Student: The target is a DUF2508 domain-containing protein from Eubacteriaceae, possibly just one domain of it.

Target sequence: MKMTEYIQESNGIENRKKQWKEVLKTISKKTAEQLERERIRQEEKDFVQLINQAKEDWKNAQIYFEEVTDPDLIELAIYQMEAAKVFYMYLLKEAKRKGISA

Starting nanobody, numbered sequentially: QVQLVESGGGSVQPGESLRLSCQASGRISDFLAVAWYRQAPGKQRELVARITSKGRIEYGDSAWGRFTISRDNTRNTVYLQMTSLNVEDTAVYYCNGLLDLDSLDDPAFDYWGRGTQVTVSS

A model of the two together, with the target as the first chain:
Amino acid sequence: MKMTEYIQESNGIENRKKQWKEVLKTISKKTAEQLERERIRQEEKDFVQLINQAKEDWKNAQIYFEEVTDPDLIELAIYQMEAAKVFYMYLLKEAKRKGISA
Amino acid sequence: QVQLVESGGGSVQPGESLRLSCQASGRISDFLAVAWYRQAPGKQRELVARITSKGRIEYGDSAWGRFTISRDNTRNTVYLQMTSLNVEDTAVYYCNGLLDLDSLDDPAFDYWGRGTQVTVSS
């Protein structure tokens, strides 16, 4: 086996390793970008669910107000409805700031 | 947009009666509740009476069985009938409307009228 053939085979292996490393870097970058997009989508879905829960809590606070009969609890029920509305409106404002469609 | 307008205030002598009216520009029955509050000079605003959309009535301590709240959906009006008035009843009386959840087009929780003056003096 001639020395030049041995060196040429060794250089060919080194070039293929280099090309393979660049392919792996590209795949890893695309995977990281896909995972980041999926994380963002999940965070937006979670925020929409929080908005929906806040709306439901507001509906439940109104139901409680409509059913309460104890005069000492009527004012409490009103404060609870107002707090629930304020929180829901805050979340809608945050959704707009974040560019989330809810 | 809903407006509430109070009327029926004025000057009376102790022991006399007044009837206050609160009229809405929209349907009065669309409110979750309609209430009368009052504020005397130097005092905090206090509940006088409330009537809910389901017809439940709450009276504040100041009413003491002398005041009656009622709703007339035909006239689109909530009334406060005040009897046996005394000097301590002198105040500005405000109508308040508590918005229903289904009124989501409006970000307000409630609406207030501009108030009507009631003065009781000898």
């Amino acid at each position: 086996m001639k020395m030049t053939e041995y060196i040429q085979e060794s250089n060919g292996i080194e070039n293929r390793k280099k090309q393979w490393k660049e392919v792996l870097k590209t795949i890893s970058k695309k995977t990281a970008e896909q995972l980041e997009r999926e994380r963002i989508r999940q965070e937006e879905k979670d925020f929409v669910q929080l908005i929906n829960q806040a709306k439901e809590d507001w509906k439940n606070a109104q139901i409680y107000f409509e059913e309460v009969t104890d005069p000492d609890l009527i004012e409490l029920a009103i404060y609870q409805m107002e707090a629930a509305k304020v929180f829901y409106m805050y979340l809608l404002k945050e959704a707009k700031r974040k560019g989330i469609s809810a | 947009q809903v407006q509430l307008v109070e009327s029926g205030g004025g000057s009376v002598q102790p022991g006399e009666s007044l009837r206050l009216s609160c009229q809405a520009s929209g349907r009065i029955s669309d409110f979750l509740a309609v209430a009368w509050y009052r504020q005397a000079p130097g005092k905090q605003r206090e509940l006088v009476a409330r009537i809910t959309s389901k017809g439940r009535i709450e009276y504040g301590d100041s009413a003491w069985g002398r005041f009656t709240i009622s709703r007339d959906n035909t006239r689109n009006t909530v009334y406060l009938q005040m009897t046996s008035l005394n000097v301590e009843d002198t105040a500005v009386y405000y109508c308040n409307g508590l918005l229903d959840l289904d009124s989501l087009d409006d970000p307000a929780f409630d609406y207030w009228g501009r108030g009507t003056q009631v003065t009781v003096s000898s």

Every effect here is judged from a computed structure of the complex, and none has been confirmed by experiment.

What does E58N/L101Q do to the nanobody?

Tutor: It underperforms the starting design in silico. Binder E58 in CDR2 originally touches target I74, while L101 in CDR3 rests against target W58 and K59 and hydrogen-bonds to Q62 through its backbone. The mutant has no reliable pose. Polar glutamine may suit the tryptophan less than leucine does, but either mutation could be responsible.

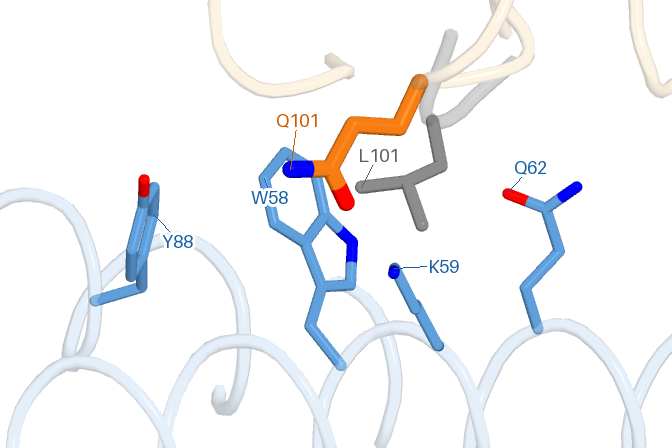
L101Q overlaid on the earlier pose near target W58, K59 and Q62, with the old side chain gray, the new one orange and target residues blue. Here and below, any dashes link polar atoms that lie close in one sampled model; only those that persist from model to model count as bonds in the text.

Student: How about F109P, in CDR3?

Tutor: In silico it underperforms the start, which remains the template. The binder's F109 ring lies across target I78, M81 and E82. Proline is smaller and constrains the backbone, and in this sequence the prediction settles on no dependable arrangement.

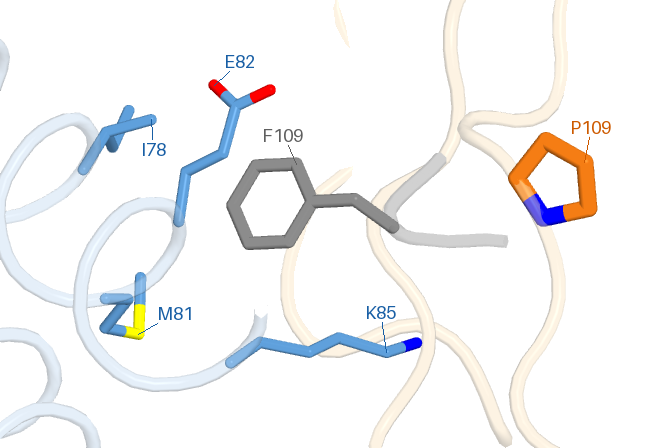
F109P superimposed on the earlier pose, beside target I78, M81, E82 and K85.

Student: What happens with R50N/L98P?

Tutor: This pair underperforms in silico, and its placement is uncertain. In the template, R50 in CDR2 leans on target I78, and L98 in CDR3 meets target F65. Asparagine shortens the reach and proline may distort the loop, though the effects cannot be separated.

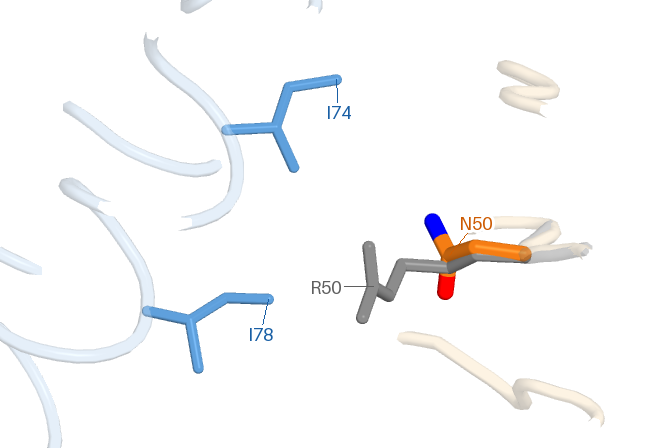
R50N set into the earlier pose, with target I74 and I78.

Student: And F109I?

Tutor: The mutant underperforms the template in silico. Isoleucine keeps the position hydrophobic, yet no trustworthy pose emerges. I infer that its branched shape cannot replace the flat ring against target I78, M81 and E82.

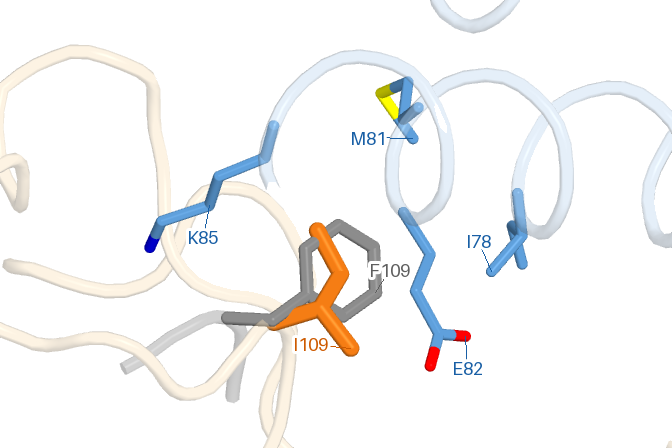
F109I with target I78, M81, E82 and K85.

Student: What about L101R/L104P?

Tutor: It underperforms in silico, leaving the template unchanged. Both CDR3 leucines contact target W58, and without them the binder cannot be placed with confidence. Arginine could bring a positive charge near target K59, and proline could bend the loop; either might contribute.

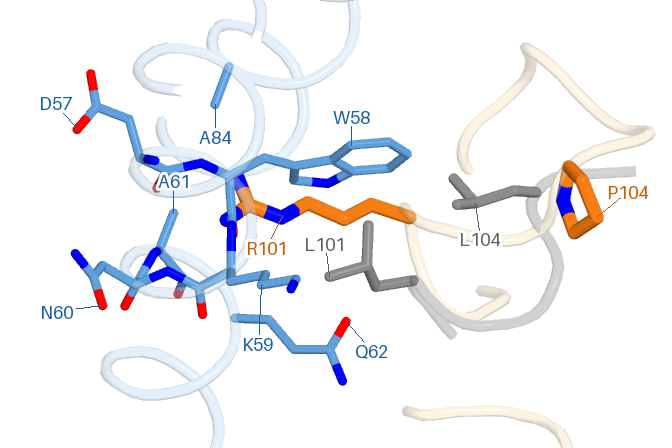
L101R/L104P overlaid on the earlier pose, around target W58, K59 and Q62.

Student: How does L101I/D110S fare?

Tutor: It outperforms the start in silico and becomes the template. Binder I101 keeps the contacts with target W58 and K59 and the backbone hydrogen bond to Q62, and now nestles against Q62 as well. Position 110 in CDR3 has no lasting target contact as aspartate or serine. A snugger isoleucine is a plausible explanation, but removing the charge could also matter.

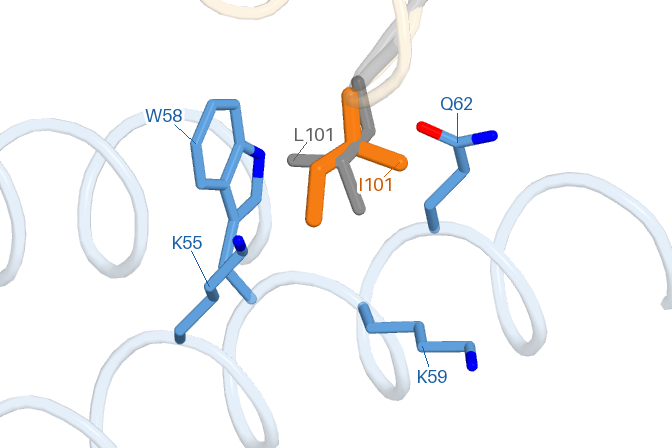
L101I among target K55, W58, K59 and Q62.

Student: What does R50V/T52W do on that template?

Tutor: It underperforms by a wide margin in silico. Binder R50 and T52, both in CDR2, sit against target F65 in the template, whereas the mutant's docking is unresolved. Valine may leave a gap, or tryptophan may crowd the target's ring.

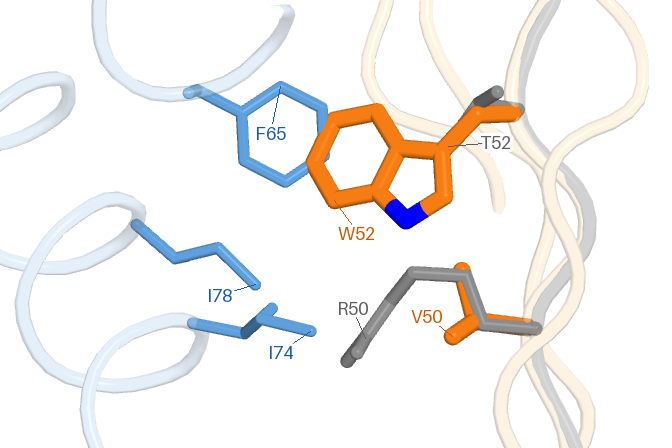
R50V/T52W placed on the earlier pose, near target F65, I74 and I78.

Student: And R50V/F109P?

Tutor: In silico, that falls far short of the template, underperforming heavily. It replaces the arginine beside target F65 and the ring covering target I78, M81 and E82, and yields no credible pose. Every mutant so far that loses R50 does poorly, but each carries another mutation too.

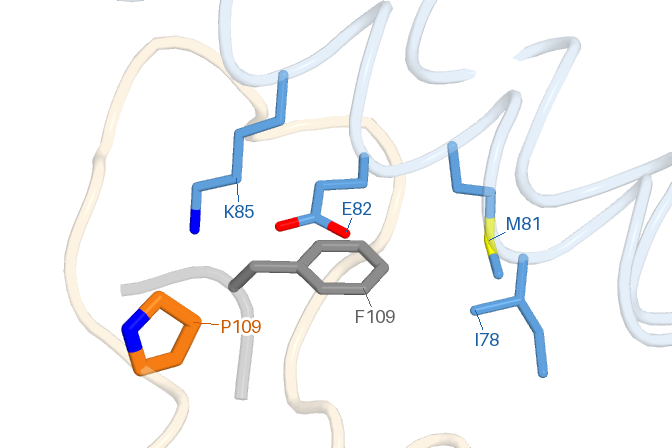
F109P mapped onto the earlier pose, next to target I78, M81, E82 and K85.

Student: What comes of E58W/L98I?

Tutor: The pair outperforms the template in silico, so both carry forward. The binder's new tryptophan touches target I74, as glutamate did. Residue 98 shifts from target F65 to I78, and binder F109 gains contact with target K85. The benefit may come from this repacking, but neither mutation earns individual credit.

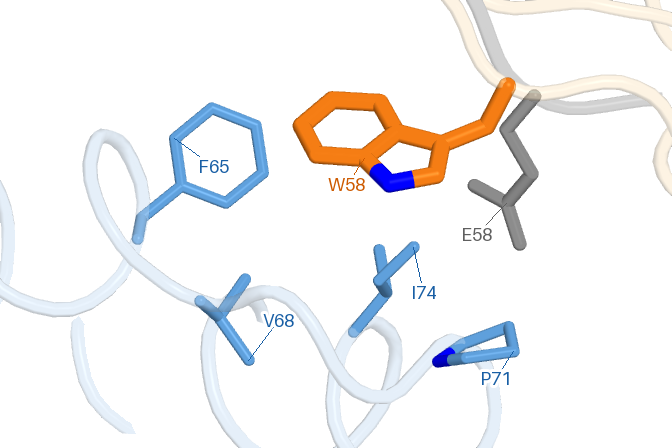
E58W beside target F65, V68, P71 and I74.

Student: What about L32Y/S53D?

Tutor: This mutant strongly underperforms in silico, with no convincing pose. Binder L32 in CDR1 fits among target Q62, F65, E66 and M81, where tyrosine may be too large. S53 in CDR2 has no persistent contact, but an aspartate there might be repelled by target E66. Both explanations remain guesses.

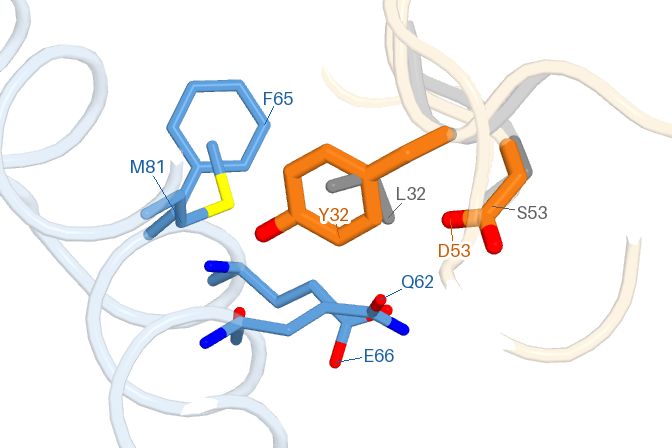
L32Y/S53D superimposed on the earlier pose, with target Q62, F65, E66 and M81.

Student: How does W58D in the binder do?

Tutor: It outperforms the template in silico and takes its place. Aspartate still touches target I74, and binder R56 in CDR2 gains a hydrogen bond to the backbone of target F65. The large ring is evidently unnecessary. Perhaps the short acidic side chain helps R56 settle into position.

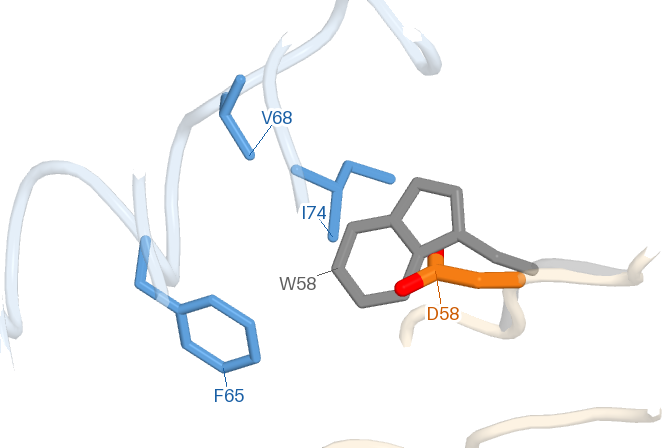
Binder W58D near target F65, V68 and I74.

Student: And S53R?

Tutor: It performs about the same in silico, so the template keeps serine. Binder S53 only grazes target E66, while arginine forms a salt bridge with it. However, binder K54 loses its own bridge to E66. That looks like an exchange of partners, with no clear gain even though binder D100 no longer sits close to E66's like charge.

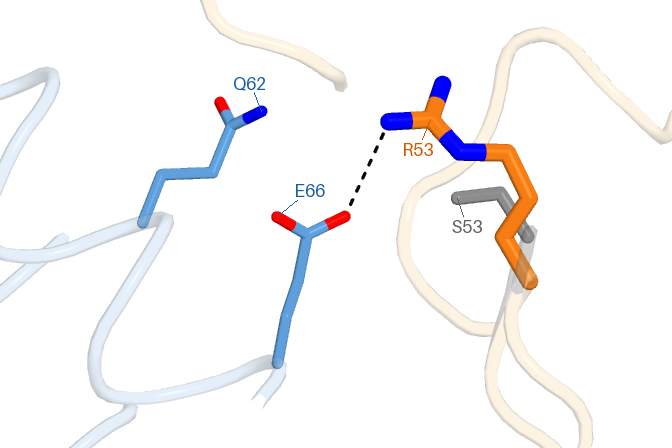
S53R with target Q62 and E66.

Student: What does I101F/A108I change?

Tutor: In silico it is roughly level with the template, and is not kept. Binder F101 reaches target K55 and retains W58, K59 and the backbone bond to Q62, but no longer fits against Q62. Residue 108 in CDR3 bonds to target K85 through its backbone with either side chain. Binder R50 loses target F65, while the D100 clash of charges with E66 eases, so gains and losses may cancel.

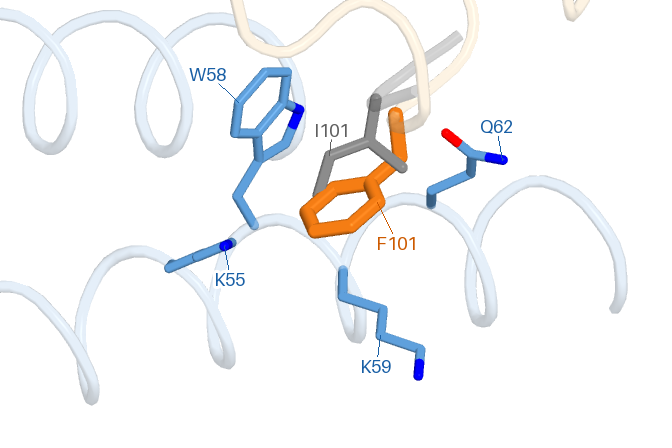
I101F among target K55, W58, K59 and Q62.

Student: How about I98L/F109P?

Tutor: It outperforms in silico and is the new template. Binder I98 touched only target I78; leucine spans F65, I78, M81 and E82, taking over the patch that F109 covered. P109 instead meets target M89 and hydrogen-bonds to K85 through its backbone. Binder P107 gains target K85 and M89, I101 gains K55, and D100 is no longer close to E66, although D106 loses its backbone bond to K85.

CDR3 appears to have rearranged. Yet F109P underperformed in the starting design, which also had L98, so the leucine alone cannot explain the difference. The proline seems to depend on changes accumulated at binder positions 58, 101 or 110.

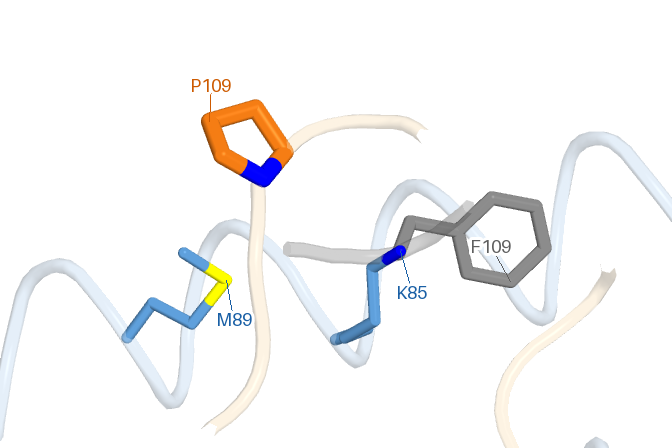
F109P by target K85 and M89, with the old binder laid onto the new pose.

Student: What happens with L98I/P109T?

Tutor: The mutant underperforms sharply in silico. Binder I98 merely brushes target I78, giving up leucine's broad coverage. T109 touches target K85 but loses the backbone bond and M89. The binder's R50, R56 and I101 lose contacts with target F65, E66 and K55 respectively, and D100 approaches E66 again. Isoleucine was acceptable alongside F109, so the trouble may be that neither residue now covers the patch around target M81.

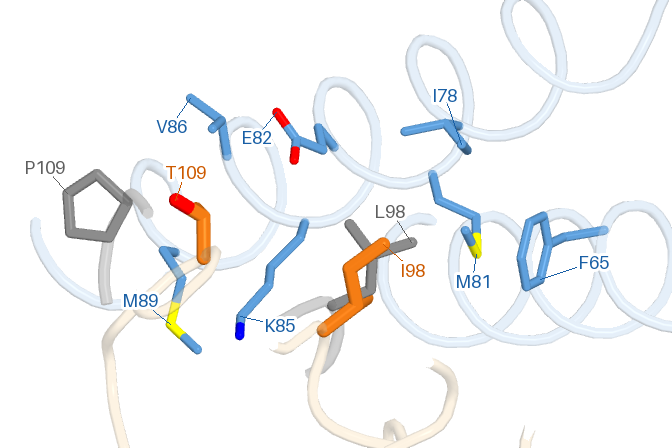
L98I/P109T with target F65, I78, M81, E82, K85 and M89.

Student: And D100Y/I101A?

Tutor: In silico it underperforms the template by a large margin. Binder D100 hydrogen-bonds to target Q62, and I101 lies along K55, W58, K59 and Q62; neither replacement holds a stable contact. Binder R56 also loses its bond to the target E66 backbone, and P107 leaves K85. This stretch of CDR3 probably anchors the loop, though the blame cannot be divided.

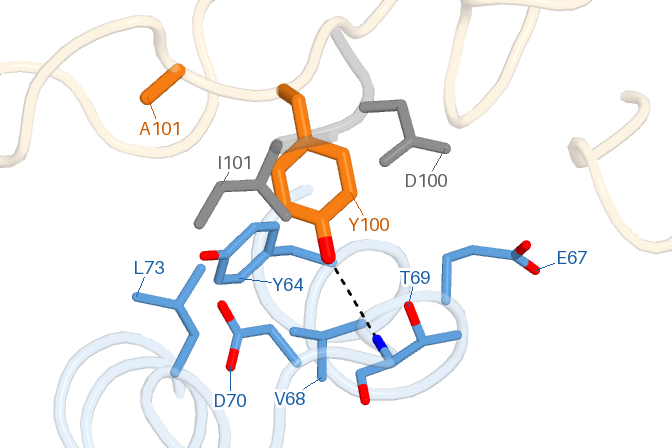
D100Y/I101A near target Y64, E67, V68 and L73, with the old binder laid onto the new pose.

Student: Which design is best overall?

Tutor: The template produced by I98L/F109P. It carries E58D/L101I/F109P/D110S relative to the start, far outperforms it in silico, and has a confidently predicted interface.

Final sequence: QVQLVESGGGSVQPGESLRLSCQASGRISDFLAVAWYRQAPGKQRELVARITSKGRIDYGDSAWGRFTISRDNTRNTVYLQMTSLNVEDTAVYYCNGLLDIDSLDDPAPSYWGRGTQVTVSS

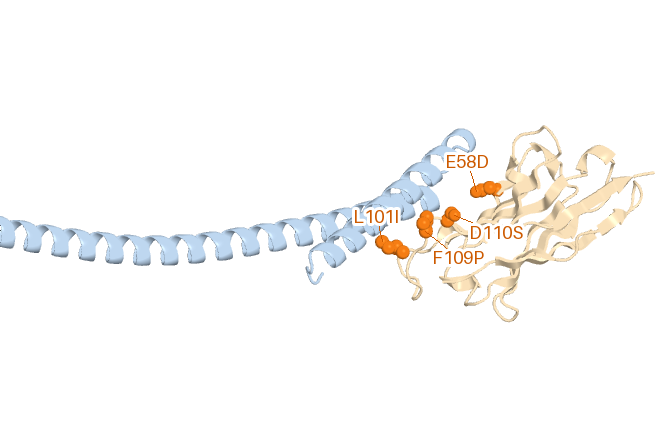
The final complex, with the target pale blue, the binder pale orange and side chains that differ from the start as orange spheres.

Student: So what does this target want from a binder?

Tutor: The predictions favor hydrophobic coverage of its helical face, bordered by hydrogen bonds. Target F65 is central, surrounded by binder L32, A33, R50, T52 and L98, with L98 extending over target I78, M81 and E82. Around target W58, they favor a substantial nonpolar residue at binder 101, isoleucine or perhaps phenylalanine, supported by L99. Binder D100 and the 101 backbone hydrogen-bond to target Q62.

At target K85 and M89, the favored arrangement is binder P107 and P109, with backbone bonds from 108 and 109 to K85. In CDR2, R50 forms a salt bridge with target E75, R56 bonds to the backbone of target F65, E66 and V68, and aspartate at 58 is preferred to tryptophan beside target I74.

The predictions caution against replacing F109 unless the loop can cover its patch another way. More tentatively, since these mutations came in pairs, avoid shortening R50, adding bulk at binder 32 or 52, or making 101 tiny or polar.